Designing a minibinder against dynein light chain

How does a small protein grip a surface where exposed strand edges, greasy side chains and charged groups lie side by side? That is the problem posed by this site on dynein light chain from green algae (Chlorophyta). Strand edges offer backbone hydrogen bonds, nonpolar groups tend to seek cover, and charges are costly to bury without a partner.

The target sequence is: MAAAVEAASPPAAAQQQQQHGQPPDMEAFLRQAKYPLIKYTDMTAEMREEAMDVCITAVEKYPQDVEKCTQMIKDQMDKKFGAPWHVVVGRAFAYEITYELRSILYLFVGGTTGVLLWKM

The starting binder, 70 residues long, is: RLHVRLRRGDRVVDIDIRPDARRIEIDDEDGLVVIDYSPDGRSATNVIRFRDDRGRLDPDIVAYLASTVR

In silico complex, binder last:
């Protein structure tokens, strides 16, 4: 398996392959559209699940206060995994960053809120 | 050395943070960056904003870029 991001699973060329579009898959897809969507990560599965929960909790707690949301994510990641973590929250941004391997997570929560976090 | 490049449409904010940085200030046609670290390395001010087509600062993005010092 390449080190490629699983979220970038090629819907077309390589494997169309991975998901066959059964009716139950359609409902699972719709449930995912309501949940956070991971766009890119190189975290281990365990770290990813913890980090995602941190992001979801923060966005749910401060849906209208992006500054408090961002600060909560940063503080929680520092506590759980050791400082220093960097966080960007907002919509409609792209990024290019230097980061420690196995520490990046980029996801969307609520369809429009982008969360990017990494350690460096 | 922490390098962060954020893009939104045609706007690009490009930040290069040295490990011992105390204050970073960039203000250009693309956006505003003001980061001011307290002596213990936590961010005391952490503002990153893109400018819109009229030059106004867009409040939709908030960043927390930490010092590499704990």
């Amino acid at each position: 398996m390449a080190a490629a991001v699983e979220a970038a699973s090629p819907p077309a060329a390589a494997q169309q392959q991975q998901q066959h579009g059964q009716p139950p898959d359609m409902e699972a897809f719709l449930r995912q559209a309501k949940y956070p969507l991971i766009k890119y990560t190189d975290m281990t599965a365990e770290m990813r699940e913890e980090a995602m929960d941190v992001c979801i909790t923060a966005v749910e707690k401060y849906p209208q206060d992006v500054e408090k949301c961002t600060q909560m994510i940063k503080d929680q990641m520092d506590k759980k995994f050791g400082a220093p973590w960097h966080v960007v929250v907002g919509r409609a941004f792209a990024y290019e960053i230097t980061y420690e391997l196995r520490s990046i997570l980029y996801l969307f929560v609520g369809g429009t809120t982008g969360v990017l976090l990494w350690k460096m | 050395r922490l390098h962060v490049r954020l893009r939104r449409g045609d706007r690009v904010v490009d930040i290069d943070i040295r490990p011992d940085a105390r204050r970073i200030e960039i203000d250009d046609e693309d956006g505003l960056v003001v980061i001011d670290y307290s002596p213990d390395g936590r961010s005391a001010t952490n503002v990153i904003r893109f400018r819109d087509d009229r030059g106004r600062l867009d409040p939709d993005i908030v960043a927390y870029l930490a010092s590499t010092v704990r």

All structures and binding effects described here are computed, and none is measured. In the starting model, the binder's first strand pairs with the target backbone at A94, E96 and T98, while its sixth strand pairs with target V87 and V89. Each round alters the best design so far and is compared with it.

Is the pair V4I and L6F bad news for binding? Yes, it is predicted to be very bad news. On the binder's first strand, V4 originally rests against target I97 and W118, and L6 against target V88 and Y95. The variant cannot be placed reliably on the target. Two larger side chains may crowd this surface, but neither can be blamed alone, and both changes are dropped.

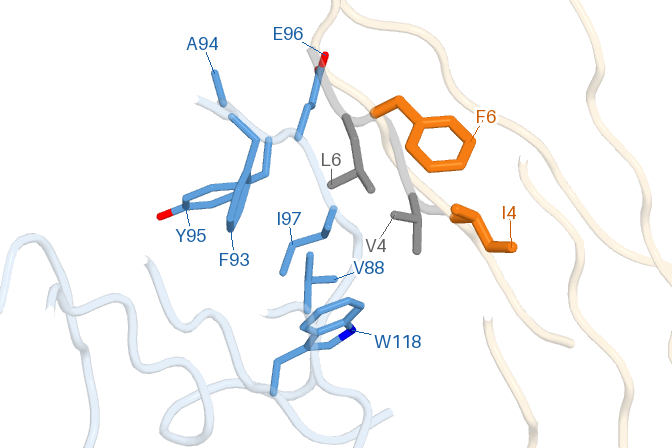
V4I and L6F are laid onto the earlier pose near target V88, Y95, I97 and W118, with old side chains gray, new ones orange and target residues blue. Only one of the repeated predictions is pictured each time, with dashes for its possible hydrogen bonds; some don't hold up in repeat predictions, and the text doesn't count them.

A quick check on T45F with A63L: gain, loss or wash? A large predicted gain. On the binder's fifth strand, T45 has no lasting contact, whereas F45 lies against target helix residues E67 and T70. On the sixth, A63 touches target V88, whereas L63 reaches G90 and F93. Binder Y64 now pairs with the backbone of target V89, and binder D60 loses its salt bridge to target R91. Extra nonpolar burial plausibly helps, though the credit cannot be divided. Both changes are carried forward.

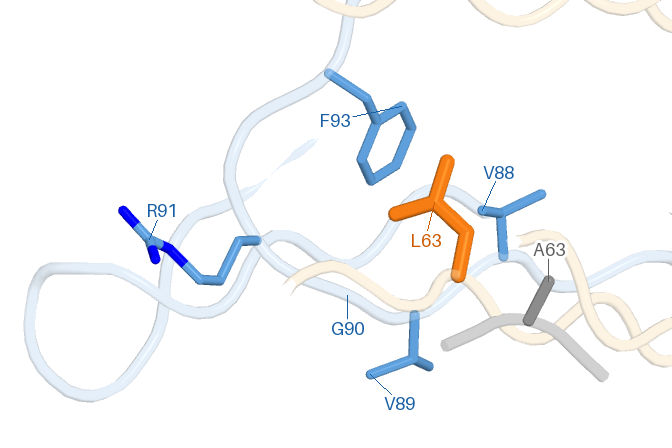
A63L is shown near target V88, G90 and F93, with the old binder laid onto the new pose.

Is the S43D variant worse at binding than the best design so far? Yes, it is predicted to be far worse. Neither side chain at this fifth-strand position holds a steady target contact, but the pose shifts and binder L63 leaves target G90 and F93, which binder I61 takes over. The harm appears indirect, and serine stays.

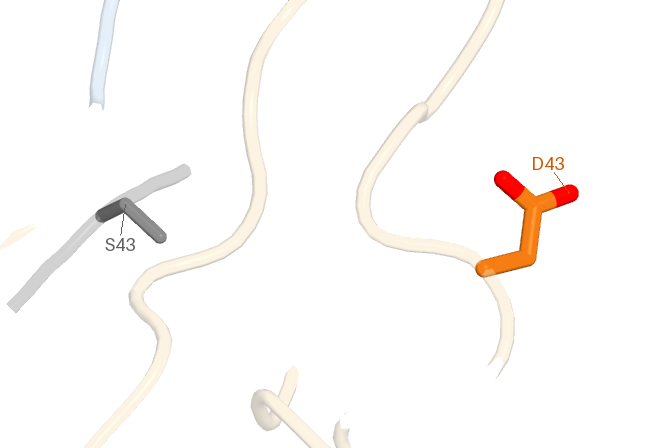
S43D is shown on the new pose, with no target residue close enough to draw.

After Y64Q, how well does the binder bind? Much less well than before, according to the prediction. On the sixth strand, Y64 covers target V66, E67 and T70. Glutamine meets T70 and Q71 instead, and its backbone pairing moves from target V89 to V87. Binder T68 also loses its hold on target K74, P84 and H86. The ring may help keep the strand in register, and it is retained.

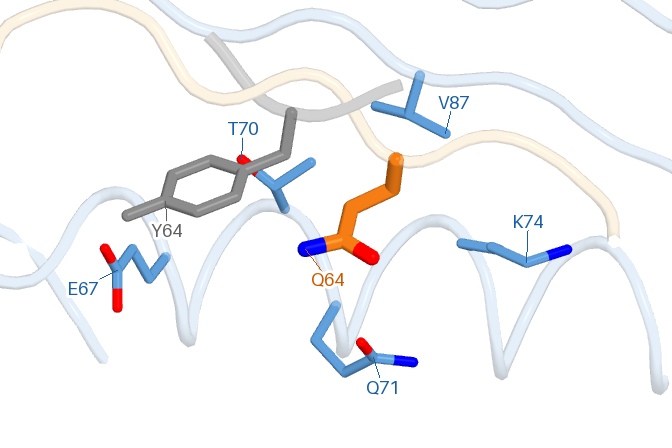
Y64Q is shown on the new pose beside target E67, T70, Q71 and V87.

Does R7H favor or disfavor binding? It disfavors binding in the model. The first-strand arginine forms a salt bridge with target E96. Histidine keeps the backbone pairing with target A94 and hydrogen-bonds to E96, but being shorter and mostly uncharged, it may be an imperfect substitute in this design. Arginine stays.

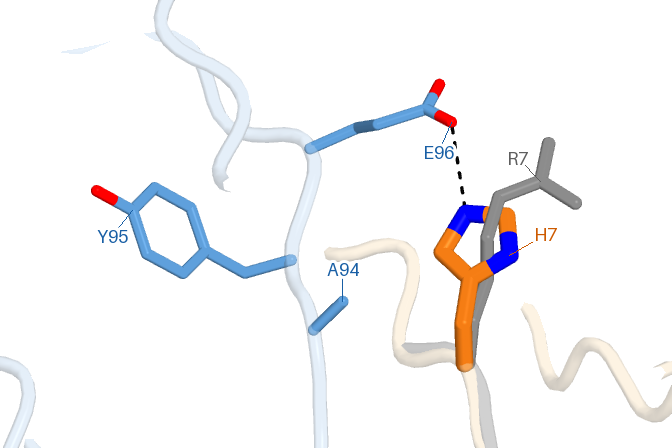
R7H is shown on the new pose beside target A94, Y95 and E96.

Is I61Q bad news for binding? No, it is predicted to be good news. In a binder loop, I61 only grazes target R91, and glutamine makes no lasting contact. Elsewhere, binder R8 gains a hydrogen bond to the backbone of target R91 and binder L63 reaches target V88, while binder L6 leaves target Y95. A polar residue may suit this loop better. The change is carried forward.

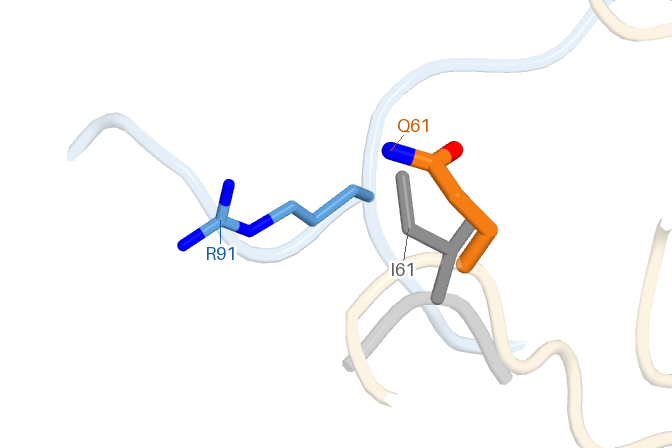
I61Q is shown near target R91.

Now for S43D on this updated design: gain, loss or wash? A predicted wash. Serine only brushes target K74, whereas aspartate forms a salt bridge with it, and binder R8 loses its bond to target R91. The new charge pair may merely repay that loss and the cost of shedding water. Serine stays, and the contrast with the earlier attempt suggests that context matters.

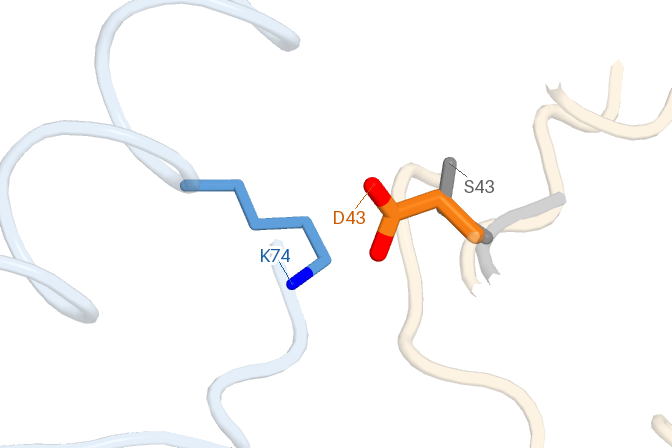
S43D is shown beside target K74.

Is the L2I variant a worse binder than the best design so far? No, it is computed to be about equivalent. At the start of the first strand, leucine touches target H86 and W118, while isoleucine touches H86 and M120. A similarly sized aliphatic group seems to serve equally well, and the change is not adopted.

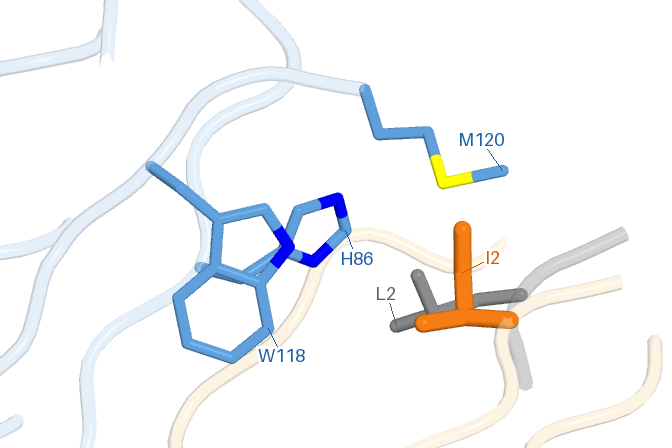
L2I is shown among target H86, W118 and M120.

After L2I and L65I together, how well does the binder bind? It is expected to bind far less well. Binder I2 touches only target H86, without leucine's contact to W118, while position 65 on the sixth strand meets target V88 either way. Since L2I alone is neutral, suspicion falls on L65I or the combination. Branching next to the backbone may fit poorly there. Neither change is kept.

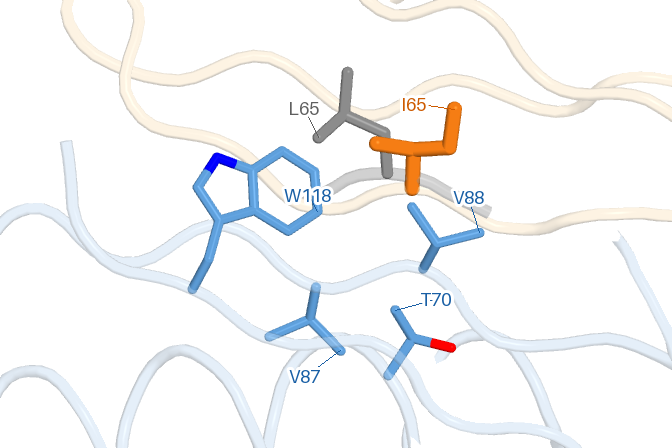
L65I is shown near target T70, V87, V88 and W118.

Does L2F favor or disfavor binding? The prediction is that it disfavors binding. Phenylalanine keeps target H86 and trades W118 for M120. Isoleucine makes the same trade harmlessly, so the partners alone do not explain the loss, and the ring's bulk or shape may be responsible. Leucine stays.

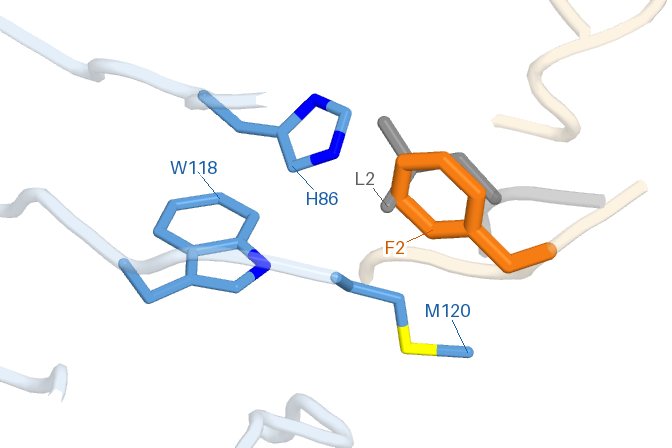
L2F is shown among target H86, W118 and M120.

Might L2S be bad news for binding? Yes, the model says it is. Where leucine nestles against target H86 and W118, serine scarcely reaches H86 and M120, and binder T68 loses a backbone hydrogen bond to target H86. A small polar group probably leaves this patch poorly covered. The change is dropped.

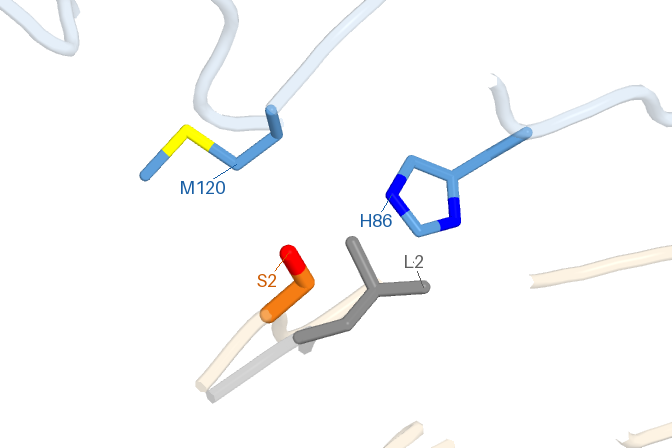
L2S is shown on the new pose near target H86 and M120.

A quick check on R7M: gain, loss or wash? A large predicted loss. Methionine preserves the backbone pairing with target A94 and lies along Y95 and E96, but the salt bridge to E96 disappears. Binder L63 also leaves target V88. Nonpolar contact apparently cannot replace a polar partner for the glutamate, so arginine stays.

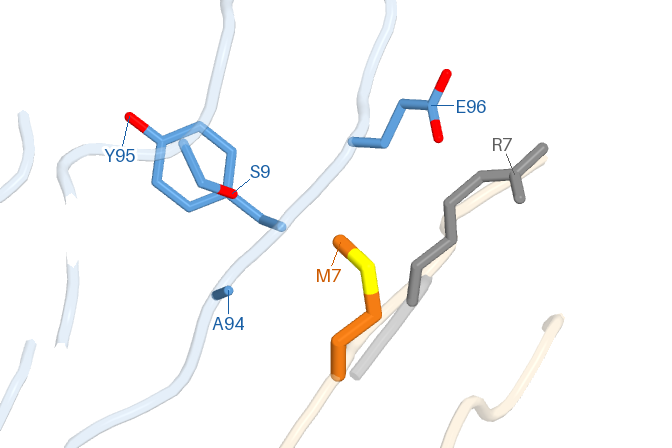
R7M is shown with target A94, Y95 and E96.

Is the variant with R7L and R70I worse at binding than the best design so far? Yes, its computed binding is far worse. Leucine touches target Y95 but gives up the salt bridge to E96. At the binder's tail, isoleucine reaches target P84 and M120, where arginine has no stable contact. The result echoes R7M, although the two changes are not separated here. Both are dropped.

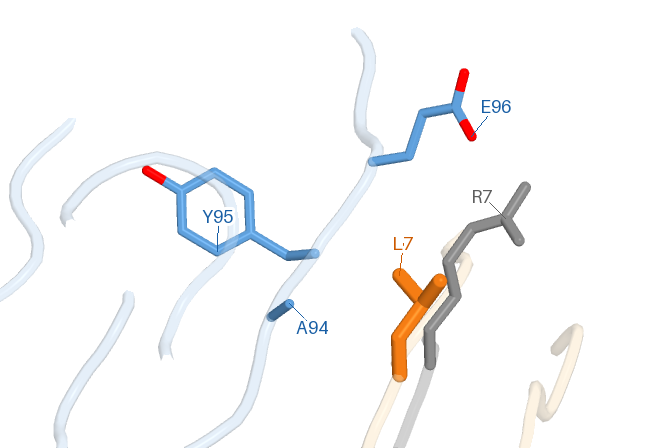
R7L is shown beside target A94, Y95 and E96.

After R7H, now with Q61 in the binder, how well does it bind? About as well as before, by prediction. Histidine again replaces the salt bridge to target E96 with a hydrogen bond, and binder L6 regains target Y95. Keeping a polar link may explain why histidine fares better than methionine, though it outdoes arginine in neither attempt. Arginine stays.

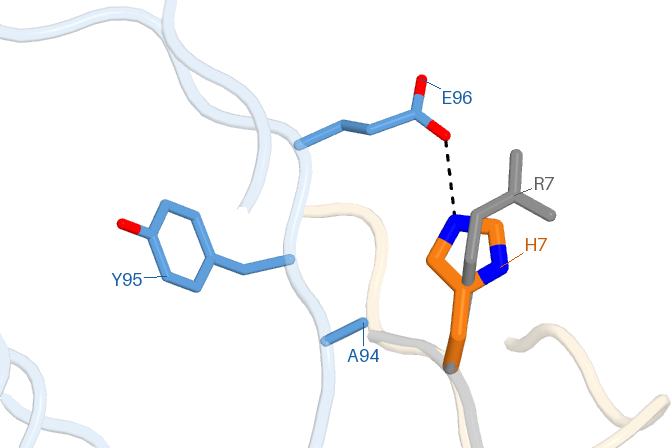
R7H is shown with target A94, Y95 and E96, the old binder laid onto the new pose.

Do L2F and L65S together favor or disfavor binding? They strongly disfavor it in the model. Binder position 2 loses its steady contacts with target H86 and W118, and binder A66 leaves target T70. Serine at 65 still meets target V88, but offers less nonpolar surface than leucine. The loss exceeds that of L2F alone, suggesting that L65S adds harm. Neither is kept.

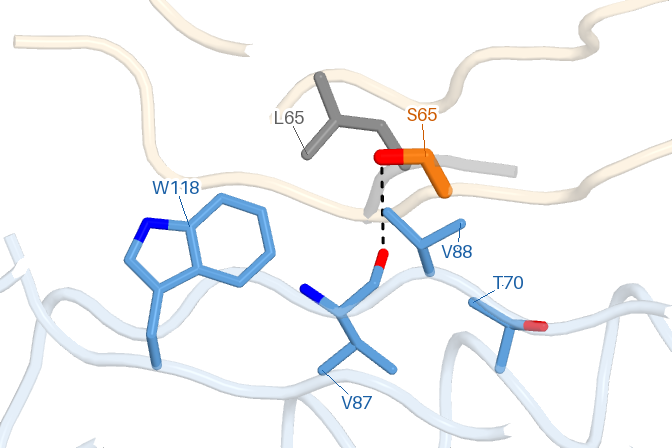
L65S is shown near target T70, V87, V88 and W118.

Is N46A bad news for binding? No, the prediction brings good news. Neither residue at this fifth-strand position steadily touches the target. Elsewhere, binder S43 and S67 gain hydrogen bonds to target K74 and H86 respectively, and binder L6 regains target Y95, while binder F45 leaves target E67 and T70. The benefit seems indirect, perhaps arising from how the binder's sheet settles. The change is carried forward.

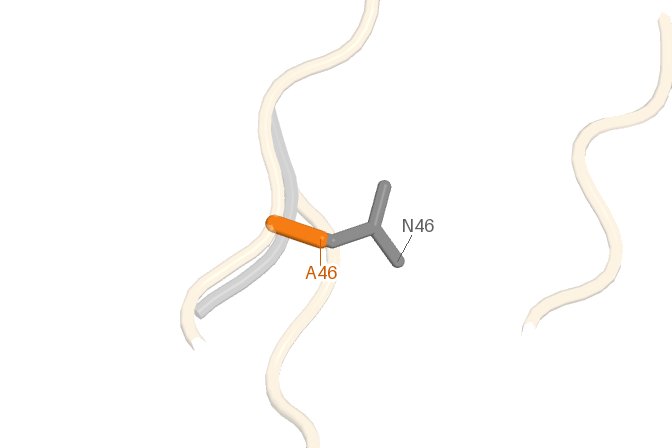
N46A is shown with no target residue close enough to draw.

What about L6F with T68V: gain, loss or wash? A predicted loss. Phenylalanine meets the same target residues as leucine, namely V88, F93 and Y95. On the sixth strand, valine keeps target P84 but loses threonine's hydrogen bonds to target K74 and D78 and its backbone pairing with W85. The missing hydroxyl is a plausible cause, but neither change is tested alone. Both are dropped.

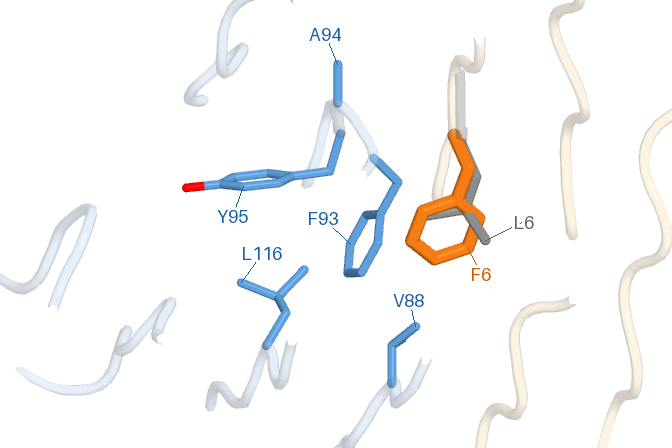
L6F is shown on the new pose among target V88, F93, Y95 and L116.

Is the V62E variant worse at binding than the best design so far? No, it is predicted to be about equivalent. Both side chains at this sixth-strand position only skim target V89 and G90, so the new charge probably remains in water. Valine stays.

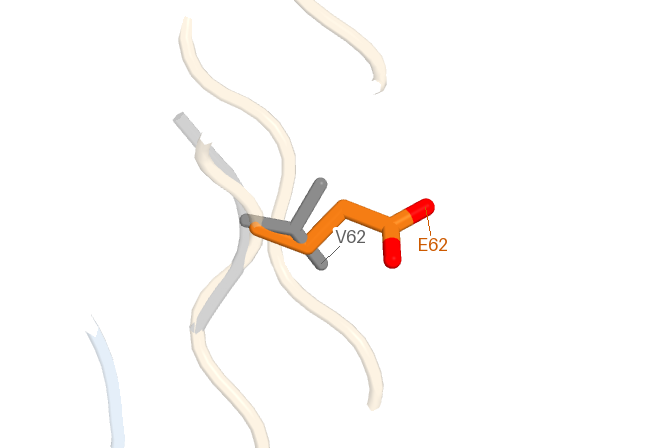
V62E is shown with no target residue near enough to include.

After L6I, how well does the binder bind? It is expected to bind about as well as before. Isoleucine keeps target F93 and Y95 but loses V88, and binder R7 no longer rests against target A94. This patch seems to tolerate either aliphatic shape, and leucine is retained.

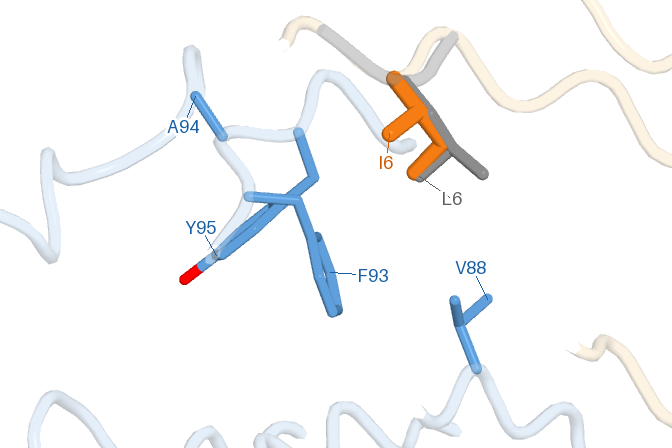
L6I is shown among target V88, F93, A94 and Y95.

The best design overall carries T45F, N46A, I61Q and A63L. It is predicted to bind far better than the start, and its interface is modelled with confidence.

Its sequence is: RLHVRLRRGDRVVDIDIRPDARRIEIDDEDGLVVIDYSPDGRSAFAVIRFRDDRGRLDPDQVLYLASTVR

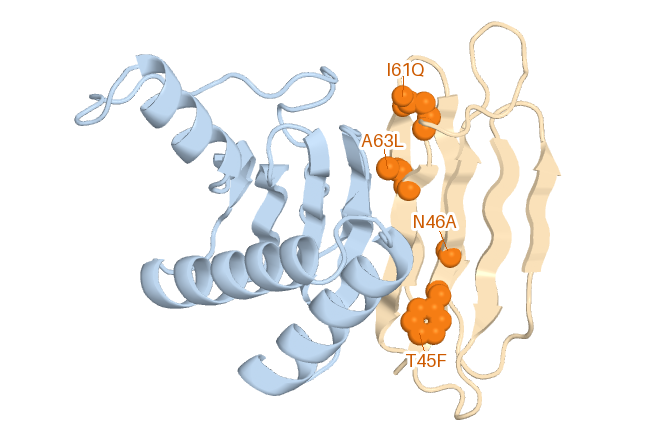
The whole final complex shows the target in pale blue and the binder in pale orange, with side chains that differ from the start as orange spheres.

What does this target want from a binder? The predictions favor two paired strands: binder R5 and R7 bond to the backbone of target E96 and A94, while binder Y64, A66 and T68 bond to that of target V89, V87 and W85. They favor aliphatic side chains at binder positions 2, 4, 6, 63 and 65, covering the target surface around V88, F93, Y95 and W118. Isoleucine is tolerated at 2 or 6, but leucine appears preferable at 65.

Around that core, the predictions favor tyrosine at binder position 64 against the target helix, a polar partner for target E96 at 7, most reliably arginine, and probably a hydroxyl at 68. Phenylalanine at 45 with leucine at 63 is favored as a pair, while glutamine at 61 and alanine at 46 seem to help indirectly. The predictions argue against a nonpolar residue at 7, phenylalanine or serine at 2, glutamine at 64, and enlarging 4 and 6 together. They also give no reward for aspartate at 43, even when it forms a salt bridge.